# Side-chain substitutions in a minibinder against a putative pterin-4-alpha-carbinolamine dehydratase

The surface covered by the binder consisted of a largely hydrophobic helical face, an adjacent β-strand with an accessible backbone edge, and the loop between them. It belonged to the putative pterin-4-alpha-carbinolamine dehydratase of Litorimonas taeanensis, and the binder was a 67-residue miniprotein. All structures and binding effects described here, however plausible, were computed rather than measured.

Target sequence: METLNPKDVAQDLDGWTGGDDFITKVFRFDDFAQAFGWMTQIAIIADKMDHHPEWFNVYNRVDVTLTTHDAGGVTEKDVTLAKAMEKAAT

Starting binder sequence: MEEEVEEEEVRFDSLLAALAAAFEFRRRLRDDDDDDYYIAFRIIPRRDGGGRLGLVARFYRLRRRRR

A model of the two together, with the target as the first chain:
Amino acid sequence: METLNPKDVAQDLDGWTGGDDFITKVFRFDDFAQAFGWMTQIAIIADKMDHHPEWFNVYNRVDVTLTTHDAGGVTEKDVTLAKAMEKAAT
Amino acid sequence: MEEEVEEEEVRFDSLLAALAAAFEFRRRLRDDDDDDYYIAFRIIPRRDGGGRLGLVARFYRLRRRRR
């Protein structure tokens, strides 16, 4: 499974930061309803892909970390999910 | 800073199932508690003893900082 450079990946995404073996972004919404609605949309996509984020939610904020555990780093699955997250947050 | 954390750790096979549980956790606390707490949750992919990747959810009640 091919791994990608997290910093290069993050440069091509809006507001993402590349760590050692992950990419991360903090999403903020107007309130919990908007955040949860967004998370629900993403959960359906993630479940279909069988690829899931690590995330933390408090009220209107969702802290997301994406990595592919089987690969030990960032893969195209993480990029696909990040793009879906961005599109749903627009 | 948070003064209190209440954790409950549950394993799920899907992210949507984990979110449904998180919503129910939040709904329960809103029915039983006041506005001094933030409701939070974390969901993490984690392998079990058999190597199967699943999801672990941890649910929190975070008290707002008070002095």

In the starting model, the binder's first helix laid L15, L16, L19, F23 and R26 along the target helix that runs from F32 to D47. The binder's second strand paired with the target strand, its F41 and I43 forming backbone hydrogen bonds with target N57 and W55, respectively. Binder P45 and L55 met the target loop at H52.

Each candidate was made by mutating the current lead, the best design up to that point, which was initially the starting binder. All mutations refer to binder positions.

## 1. L15I/L19K/Y38L

The first candidate, L15I/L19K/Y38L, was predicted to destabilize the complex severely and was discarded. Binder L15 had occupied a pocket formed by target A43, H52, P53 and W55, while L19 had lain against target F36, M39 and W55, and Y38 against target V58. The mutant could not be placed reliably on the target. A lysine charge among hydrophobic side chains was one plausible cause, although the mutations were not tested separately.

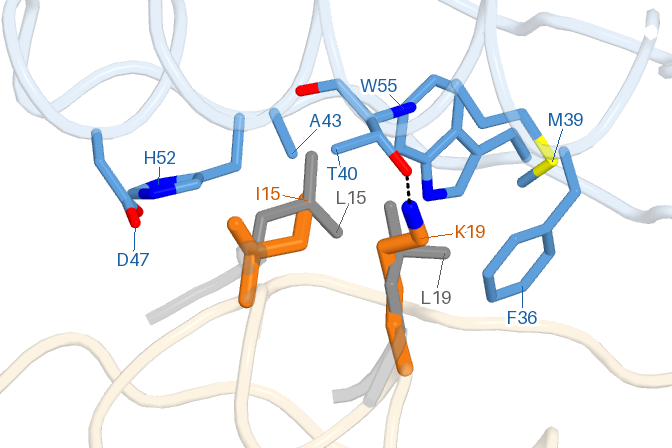
L15I and L19K near target F36, M39, A43, H52 and W55, with old side chains in gray, new ones in orange and target residues in blue. Here and below, any dashes link polar atoms that lie close in one sampled model; only those that persist from model to model count as bonds in the text.

## 2. L15W/F23S

A large destabilization was also predicted for L15W/F23S, so the starting binder remained the current lead. Binder W15 reached the same pocket as leucine, but the backbone at positions 15 and 16 no longer hydrogen-bonded to target D47, and binder P45 parted from target H52. Serine at position 23 kept contact with target F36 but lost F32. Crowding by the indole, reduced coverage of the target's aromatic rings, or both may have been responsible.

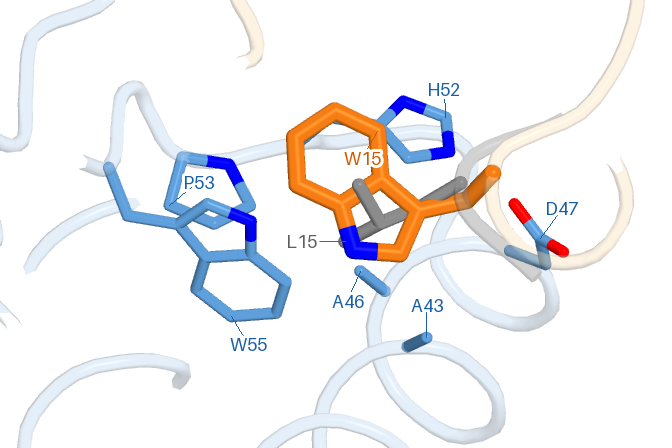
L15W among target A43, D47, H52, P53 and W55.

## 3. L15M

The single mutation L15M was predicted to stabilize the complex, and this candidate became the current lead. Methionine retained leucine's contacts with target A43, H52, P53 and W55, along with the backbone hydrogen bond to D47. Elsewhere, binder F41 gained contact with target F36, and binder L16 lost target A43. Since the pocket partners were unchanged, the benefit probably came from a flexible, unbranched side chain adapting better to their shape.

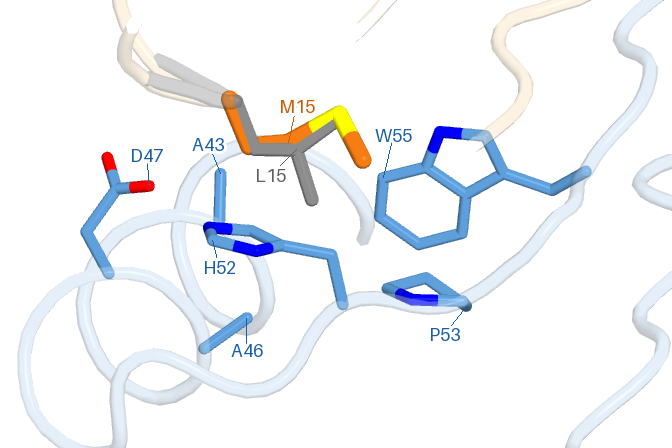
L15M among target A43, D47, H52, P53 and W55.

## 4. E4R/F23L/L55F

Together, E4R/F23L/L55F were predicted to stabilize the complex further, and all three were carried forward. Binder position 4, in a loop, made no persistent contact before or after. Leucine at position 23 still covered target F32 and F36, so an aromatic ring was not required there, while phenylalanine at position 55 offered target H52 a broader, flat surface. Binder L16 regained target A43, and binder L19 lost target W55. No single mutation could be credited. The gain came despite the loss of the backbone hydrogen bonds from binder M15 and L16 to target D47.

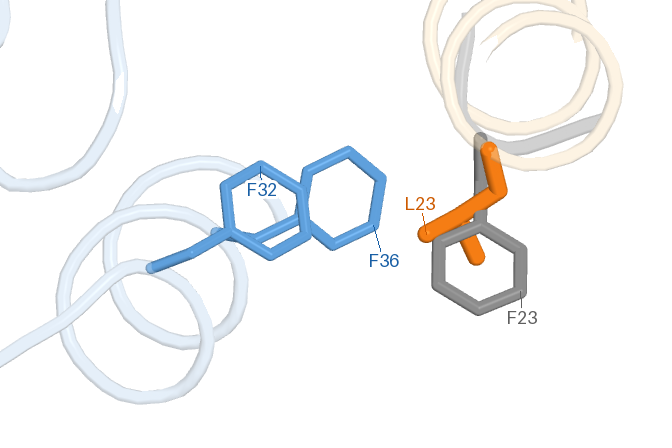
F23L beside target F32 and F36.

## 5. D34S

D34S left the predicted stability essentially unchanged and was not retained. Neither aspartate nor serine at this binder loop position engaged the target consistently, which fitted the lack of an effect.

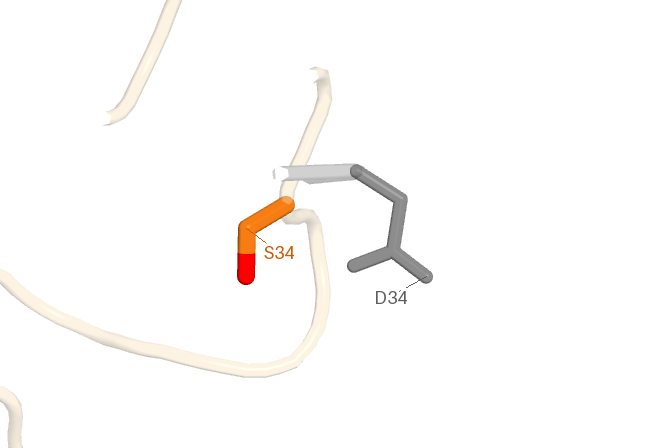
D34S, with no target residue near enough to be drawn.

## 6. P45W/F55Y

The pair P45W/F55Y was predicted to destabilize the complex greatly and was rejected. Binder P45 had fitted against target H52, P53 and E54, whereas tryptophan touched H52 and H69 and gave up P53 and E54. Binder Y55 added a hydrogen bond to target H52, and binder R47 formed a salt bridge with target D70, but these did not compensate. The compact proline may have matched this loop better than an indole could, although a cost from the tyrosine hydroxyl could not be excluded.

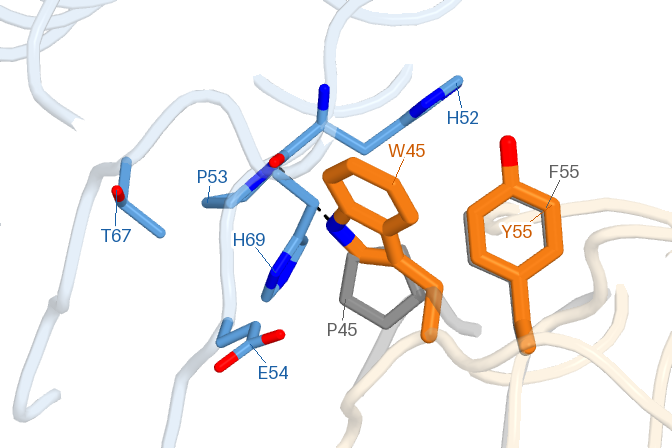
P45W and F55Y with target H52, P53, E54, T67 and H69.

## 7. L19I/A40R/R42A

With L19I/A40R/R42A, the complex was predicted to be strongly destabilized, and the current lead stood. Binder I19 kept target F36 and M39 and added T40 and W55. Binder R40 still met target F56 and V58, and A42 still met target F56. Polar links to target D47 and D70 returned, while binder L16 lost target A43. These contacts did not explain so large a penalty. Possible causes included a β-branched residue in the binder helix and a bulky, charged arginine over a hydrophobic patch.

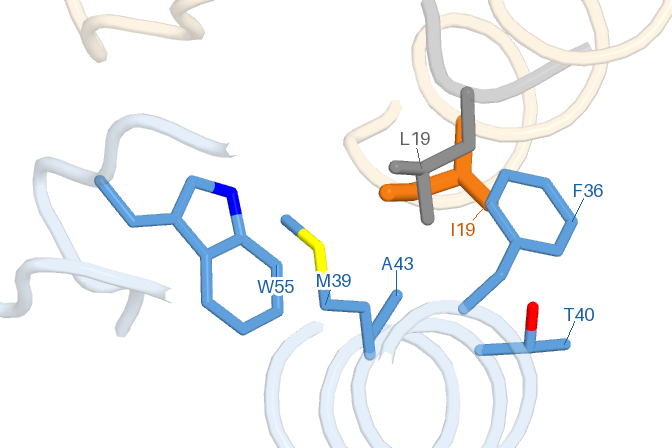
L19I facing target F36, M39, T40, A43 and W55.

## 8. L16I/L19V/A40L

The candidate L16I/L19V/A40L was predicted to destabilize the complex and was set aside. Binder I16 added target T40 to its existing partners, A43 and I44, and the backbone hydrogen bonds to target D47 reappeared. The shorter valine at position 19 held target F36 but no longer reached M39. Leucine at position 40 covered target F56 and V58 as alanine had, while binder Y60 lost contact with F56. Weaker packing at position 19, or the lower helix propensity of isoleucine and valine, may have outweighed the gains.

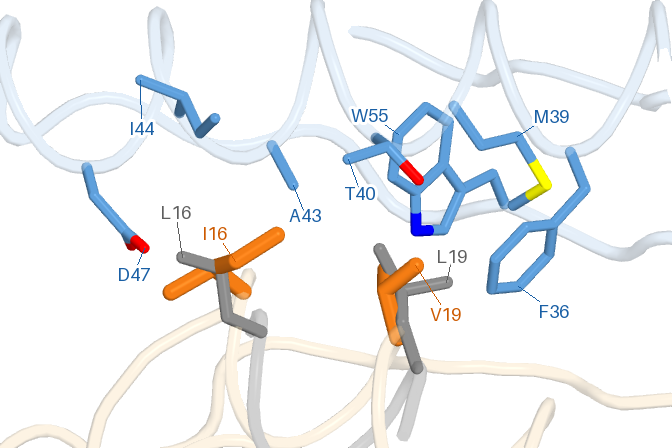
L16I and L19V near target F36, M39, T40, A43, I44 and D47.

## 9. Y38Q/I39P

Y38Q/I39P, in the binder's second strand, was predicted to stabilize the complex and became the current lead. Binder Y38 had rested on target V58 and Y59, whereas glutamine kept only V58. Position 39 merely grazed the target strand as either isoleucine or proline. The contacts therefore offered no clear explanation. Proline may have restricted the backbone to a favorable conformation, but its contribution could not be separated from that of glutamine.

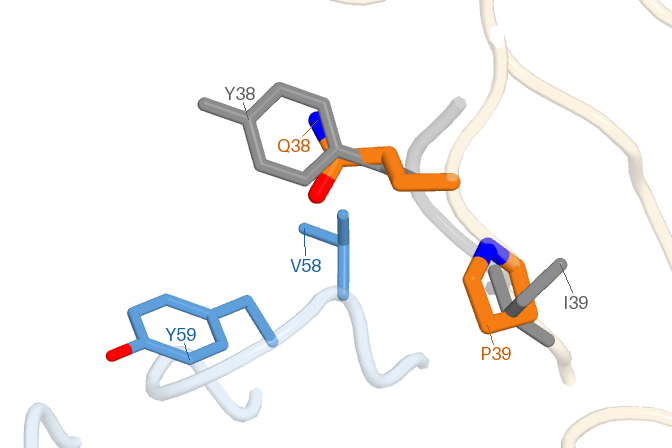
Y38Q and I39P beside target V58 and Y59.

## 10. L16R/L19V/I43H

Introducing L16R/L19V/I43H was predicted to destabilize the complex sharply, and none of the mutations was kept. Binder R16 formed a salt bridge with target D47 but lost A43, and binder H43 added a hydrogen bond and packing with target W55. Valine at position 19 again lost target M39, although it touched T40 and A43, and binder F41 separated from target F36. The new polar interactions apparently did not repay the disturbed hydrophobic packing and the cost of removing polar groups from water.

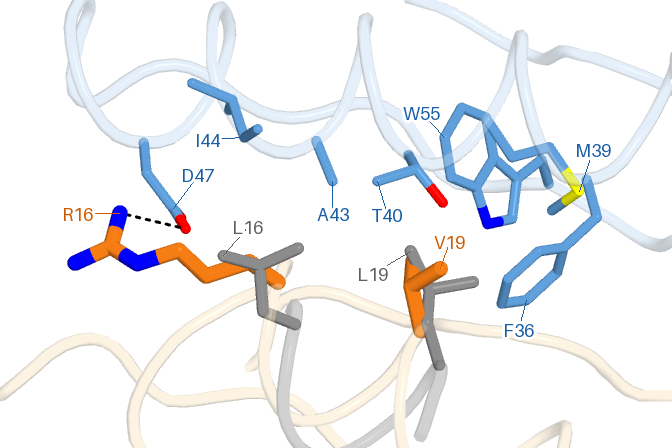
L16R and L19V with target F36, M39, T40, A43, I44 and D47.

## 11. A40G/R42E

No appreciable change in stability was predicted for A40G/R42E, and the current lead was kept. Glycine gave up alanine's packing against target F56 and V58, while binder E42 lay against target F56 as arginine had. Binder R4 and L62 also reached that ring, although R4 came close to the like charge of target R61. Tolerance of the charge reversal suggested that position 42 engaged the target mainly through the aliphatic part of its side chain.

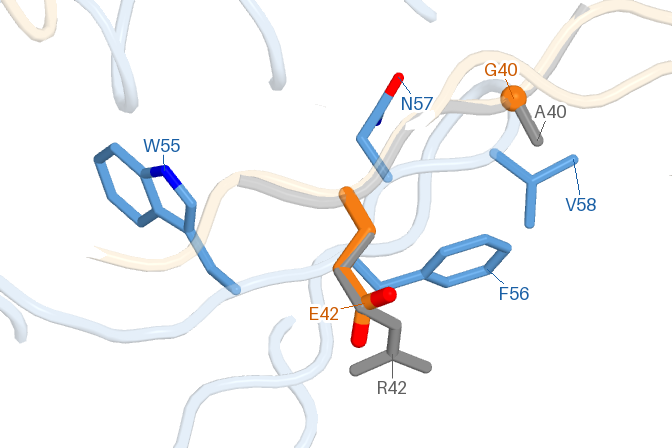
A40G and R42E opposite target W55, F56, N57 and V58.

## 12. E7V

E7V was predicted neither to stabilize nor to destabilize the complex, and it was not adopted. This position in the binder's first strand had no lasting target contact with either side chain. Binder R4 settled against target F56, without evident benefit.

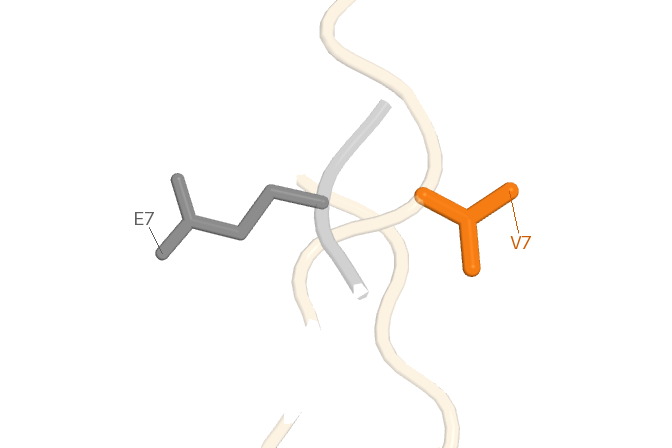
E7V, with no target residue within drawing distance.

## 13. M15L/R26Y/F41D

For M15L/R26Y/F41D, the prediction was a severe destabilization, and the candidate was dropped. No dependable bound arrangement emerged. In the current lead, binder M15 had filled the pocket beside target H52, binder R26 had touched target F32, and binder F41 had packed against target F36, M39 and N57. Leucine at position 15 had supported a defined complex in the starting design, so that reversion alone seemed an insufficient explanation. Placing a carboxylate in the hydrophobic site of F41 was the likeliest cause, though it was not isolated.

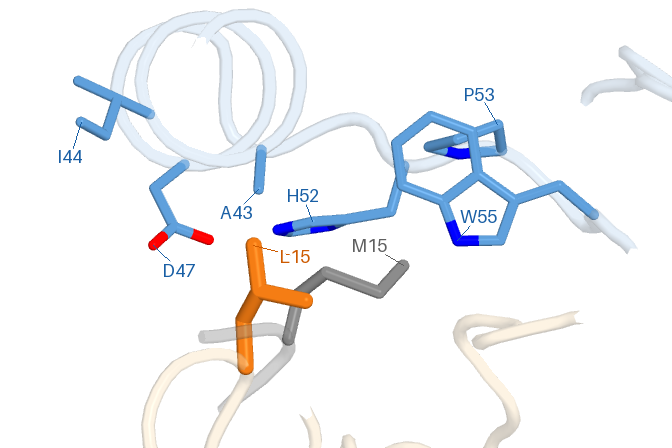
M15L laid onto the earlier design's pose, near target A43, I44, D47, H52, P53 and W55.

## 14. A40G

Tested alone, A40G was neutral for predicted stability and did not displace the current lead. Removing the methyl group abolished packing with target F56 and V58, leaving only a glancing approach to N57. The alanine side chain thus appeared to contribute little, despite lying within the interface.

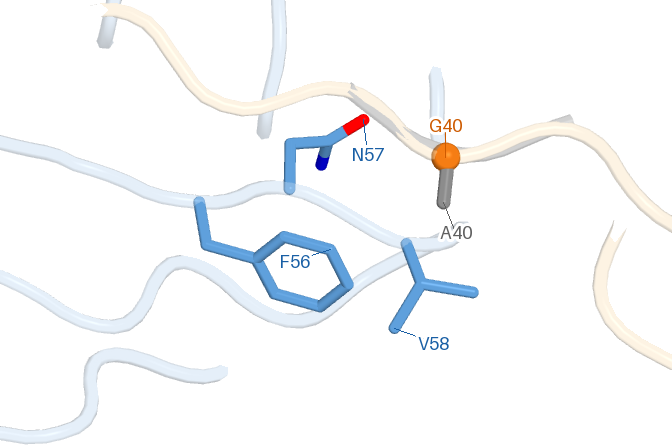
A40G opposite target F56, N57 and V58.

## 15. R52V

The complex was predicted to be about as stable with R52V as without it, and the mutation was not kept. Neither residue at this site in the binder's third strand held a contact with the target, so the interface had little to gain or lose.

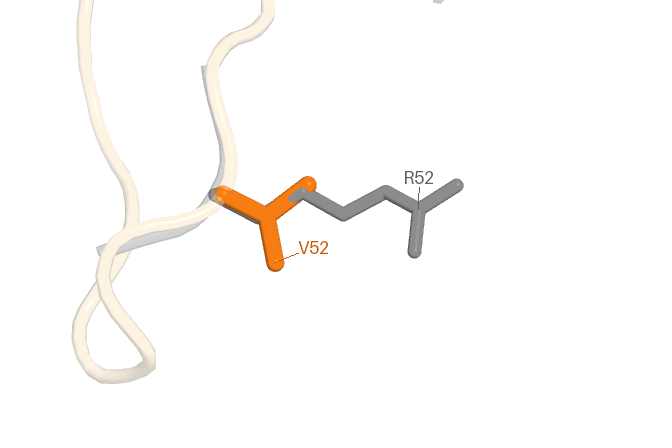
R52V, with no target residue close enough to appear.

## 16. V5I/D31A/A40G

The combination V5I/D31A/A40G made no clear difference to predicted stability, leaving the current lead in place. Binder positions 5, in a loop, and 31, in the helix, had no regular partners on the target before or after. Glycine at position 40 only brushed target N57 and V58, and the loss of alanine was again tolerated.

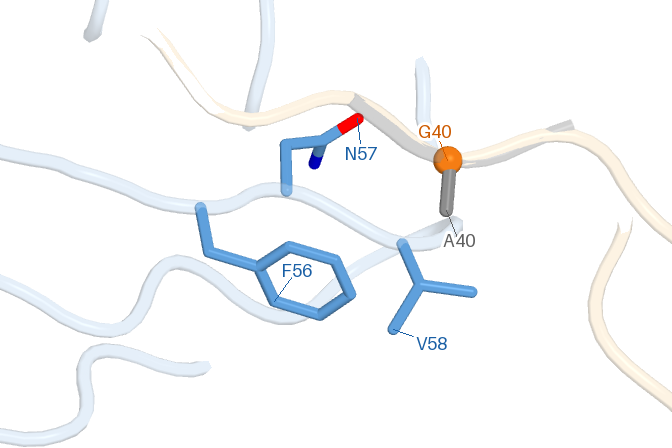
A40G beside target F56, N57 and V58.

## 17. F41Q/R42Y/I43Y

The adjacent mutations F41Q/R42Y/I43Y were predicted to destabilize the complex greatly and were rejected. The backbone hydrogen bonds to target N57 and W55 survived, but binder Q41 lost the packing that phenylalanine had made with target F36, M39 and N57. Binder Y42 hydrogen-bonded to target E54 and spread over E54, W55 and F56, while binder Y43 reached target M39 and W55. Binder I44 lost target E54. Strand pairing and new aromatic contacts seemingly could not replace the phenyl ring at position 41, although the tyrosines may have carried costs of their own.

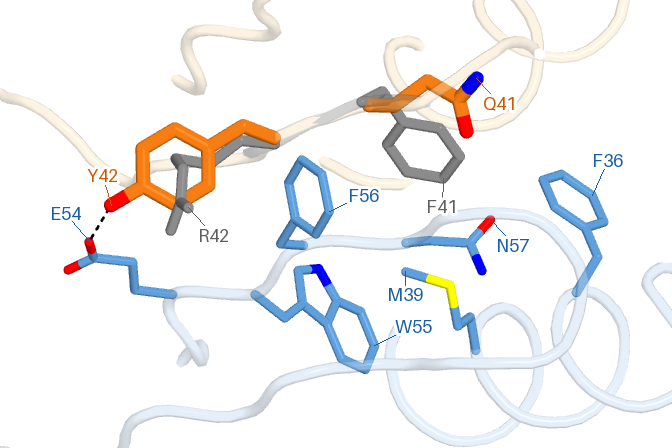
F41Q and R42Y with target F36, M39, E54, W55, F56 and N57.

## 18. L19Q/A40G/L62I

Predicted stability held steady with L19Q/A40G/L62I, which was not carried forward. Binder Q19 preserved leucine's contacts with target F36 and M39 and added a hydrogen bond to T40. Glycine at position 40 again made only marginal contact, while binder I62 touched target F56 as well as V58. Glutamine may have been tolerated because it is uncharged, suits a helix and found a partner for its amide.

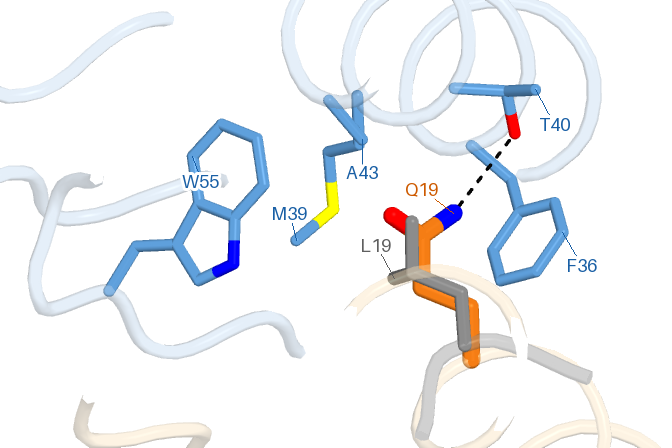
L19Q facing target F36, M39, T40, A43 and W55.

## 19. L62V

L62V had no notable predicted effect on the stability of the complex and was not retained. Leucine in the binder's third strand had packed against target V58, which the shorter valine scarcely reached. That contact therefore appeared dispensable.

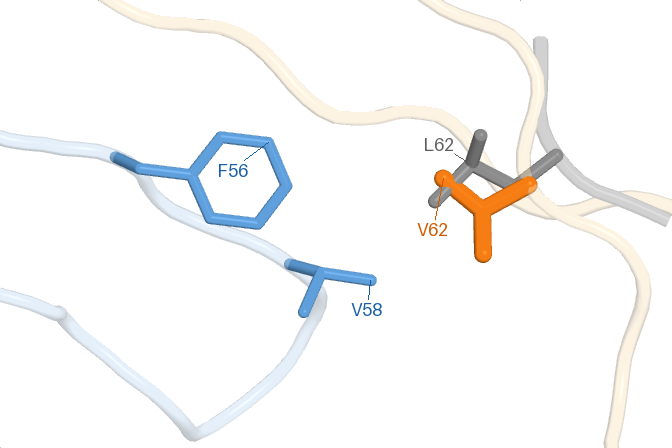
L62V near target F56 and V58.

## The resulting design and the target's preferences

The best design overall was candidate 9, which had accumulated E4R/L15M/F23L/Y38Q/I39P/L55F. Its interface was modelled with confidence, and its complex was predicted to be far more stable than that of the starting binder.

Final binder sequence: MEERVEEEEVRFDSMLAALAAALEFRRRLRDDDDDDYQPAFRIIPRRDGGGRLGFVARFYRLRRRRR

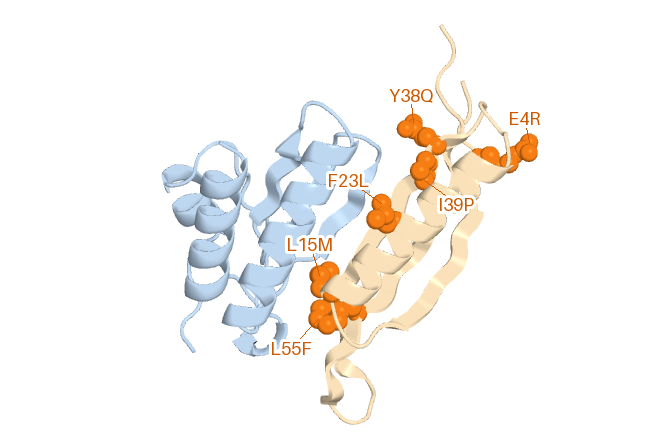
The whole final complex, with the target in pale blue, the binder in pale orange and side chains that differ from the start as orange spheres.

Along the binder helix, the predictions favored a continuous, mostly hydrophobic face. Methionine was preferred at position 15, in the pocket of target A43, H52, P53 and W55, and was the only improvement isolated by a single mutation. Leucine served at position 16 against target A43 and I44, and at position 23 across target F32 and F36. Position 19 appeared to need an uncharged side chain without β-branching that reached target F36 and M39, as leucine and glutamine did.

Along the binder's second strand, the favored arrangement combined backbone pairing at positions 41 and 43 with phenylalanine at 41, whose ring reached across to the target helix. At the target loop around H52, it placed a compact proline at binder position 45 and phenylalanine at 55. Binder Q38 and P39 were favored as a pair. Binder positions 40, 42 and 62 accepted smaller side chains without predicted loss, and mutations at the non-contacting positions 5, 7, 31, 34 and 52 made little difference.

The features to avoid were inferred from combined mutations and were therefore less certain. They included charge at binder positions 16, 19 or 41, β-branching at 15, 16 or 19, tryptophan at 15 or 45, serine at 23, bulkier residues at 40 or 43, and loss of the ring at 41. Added hydrogen bonds and salt bridges to target D47 or D70 repeatedly failed to rescue such candidates. Overall, the predictions favored well-fitted hydrophobic packing beside an intact strand pairing over additional polar contacts.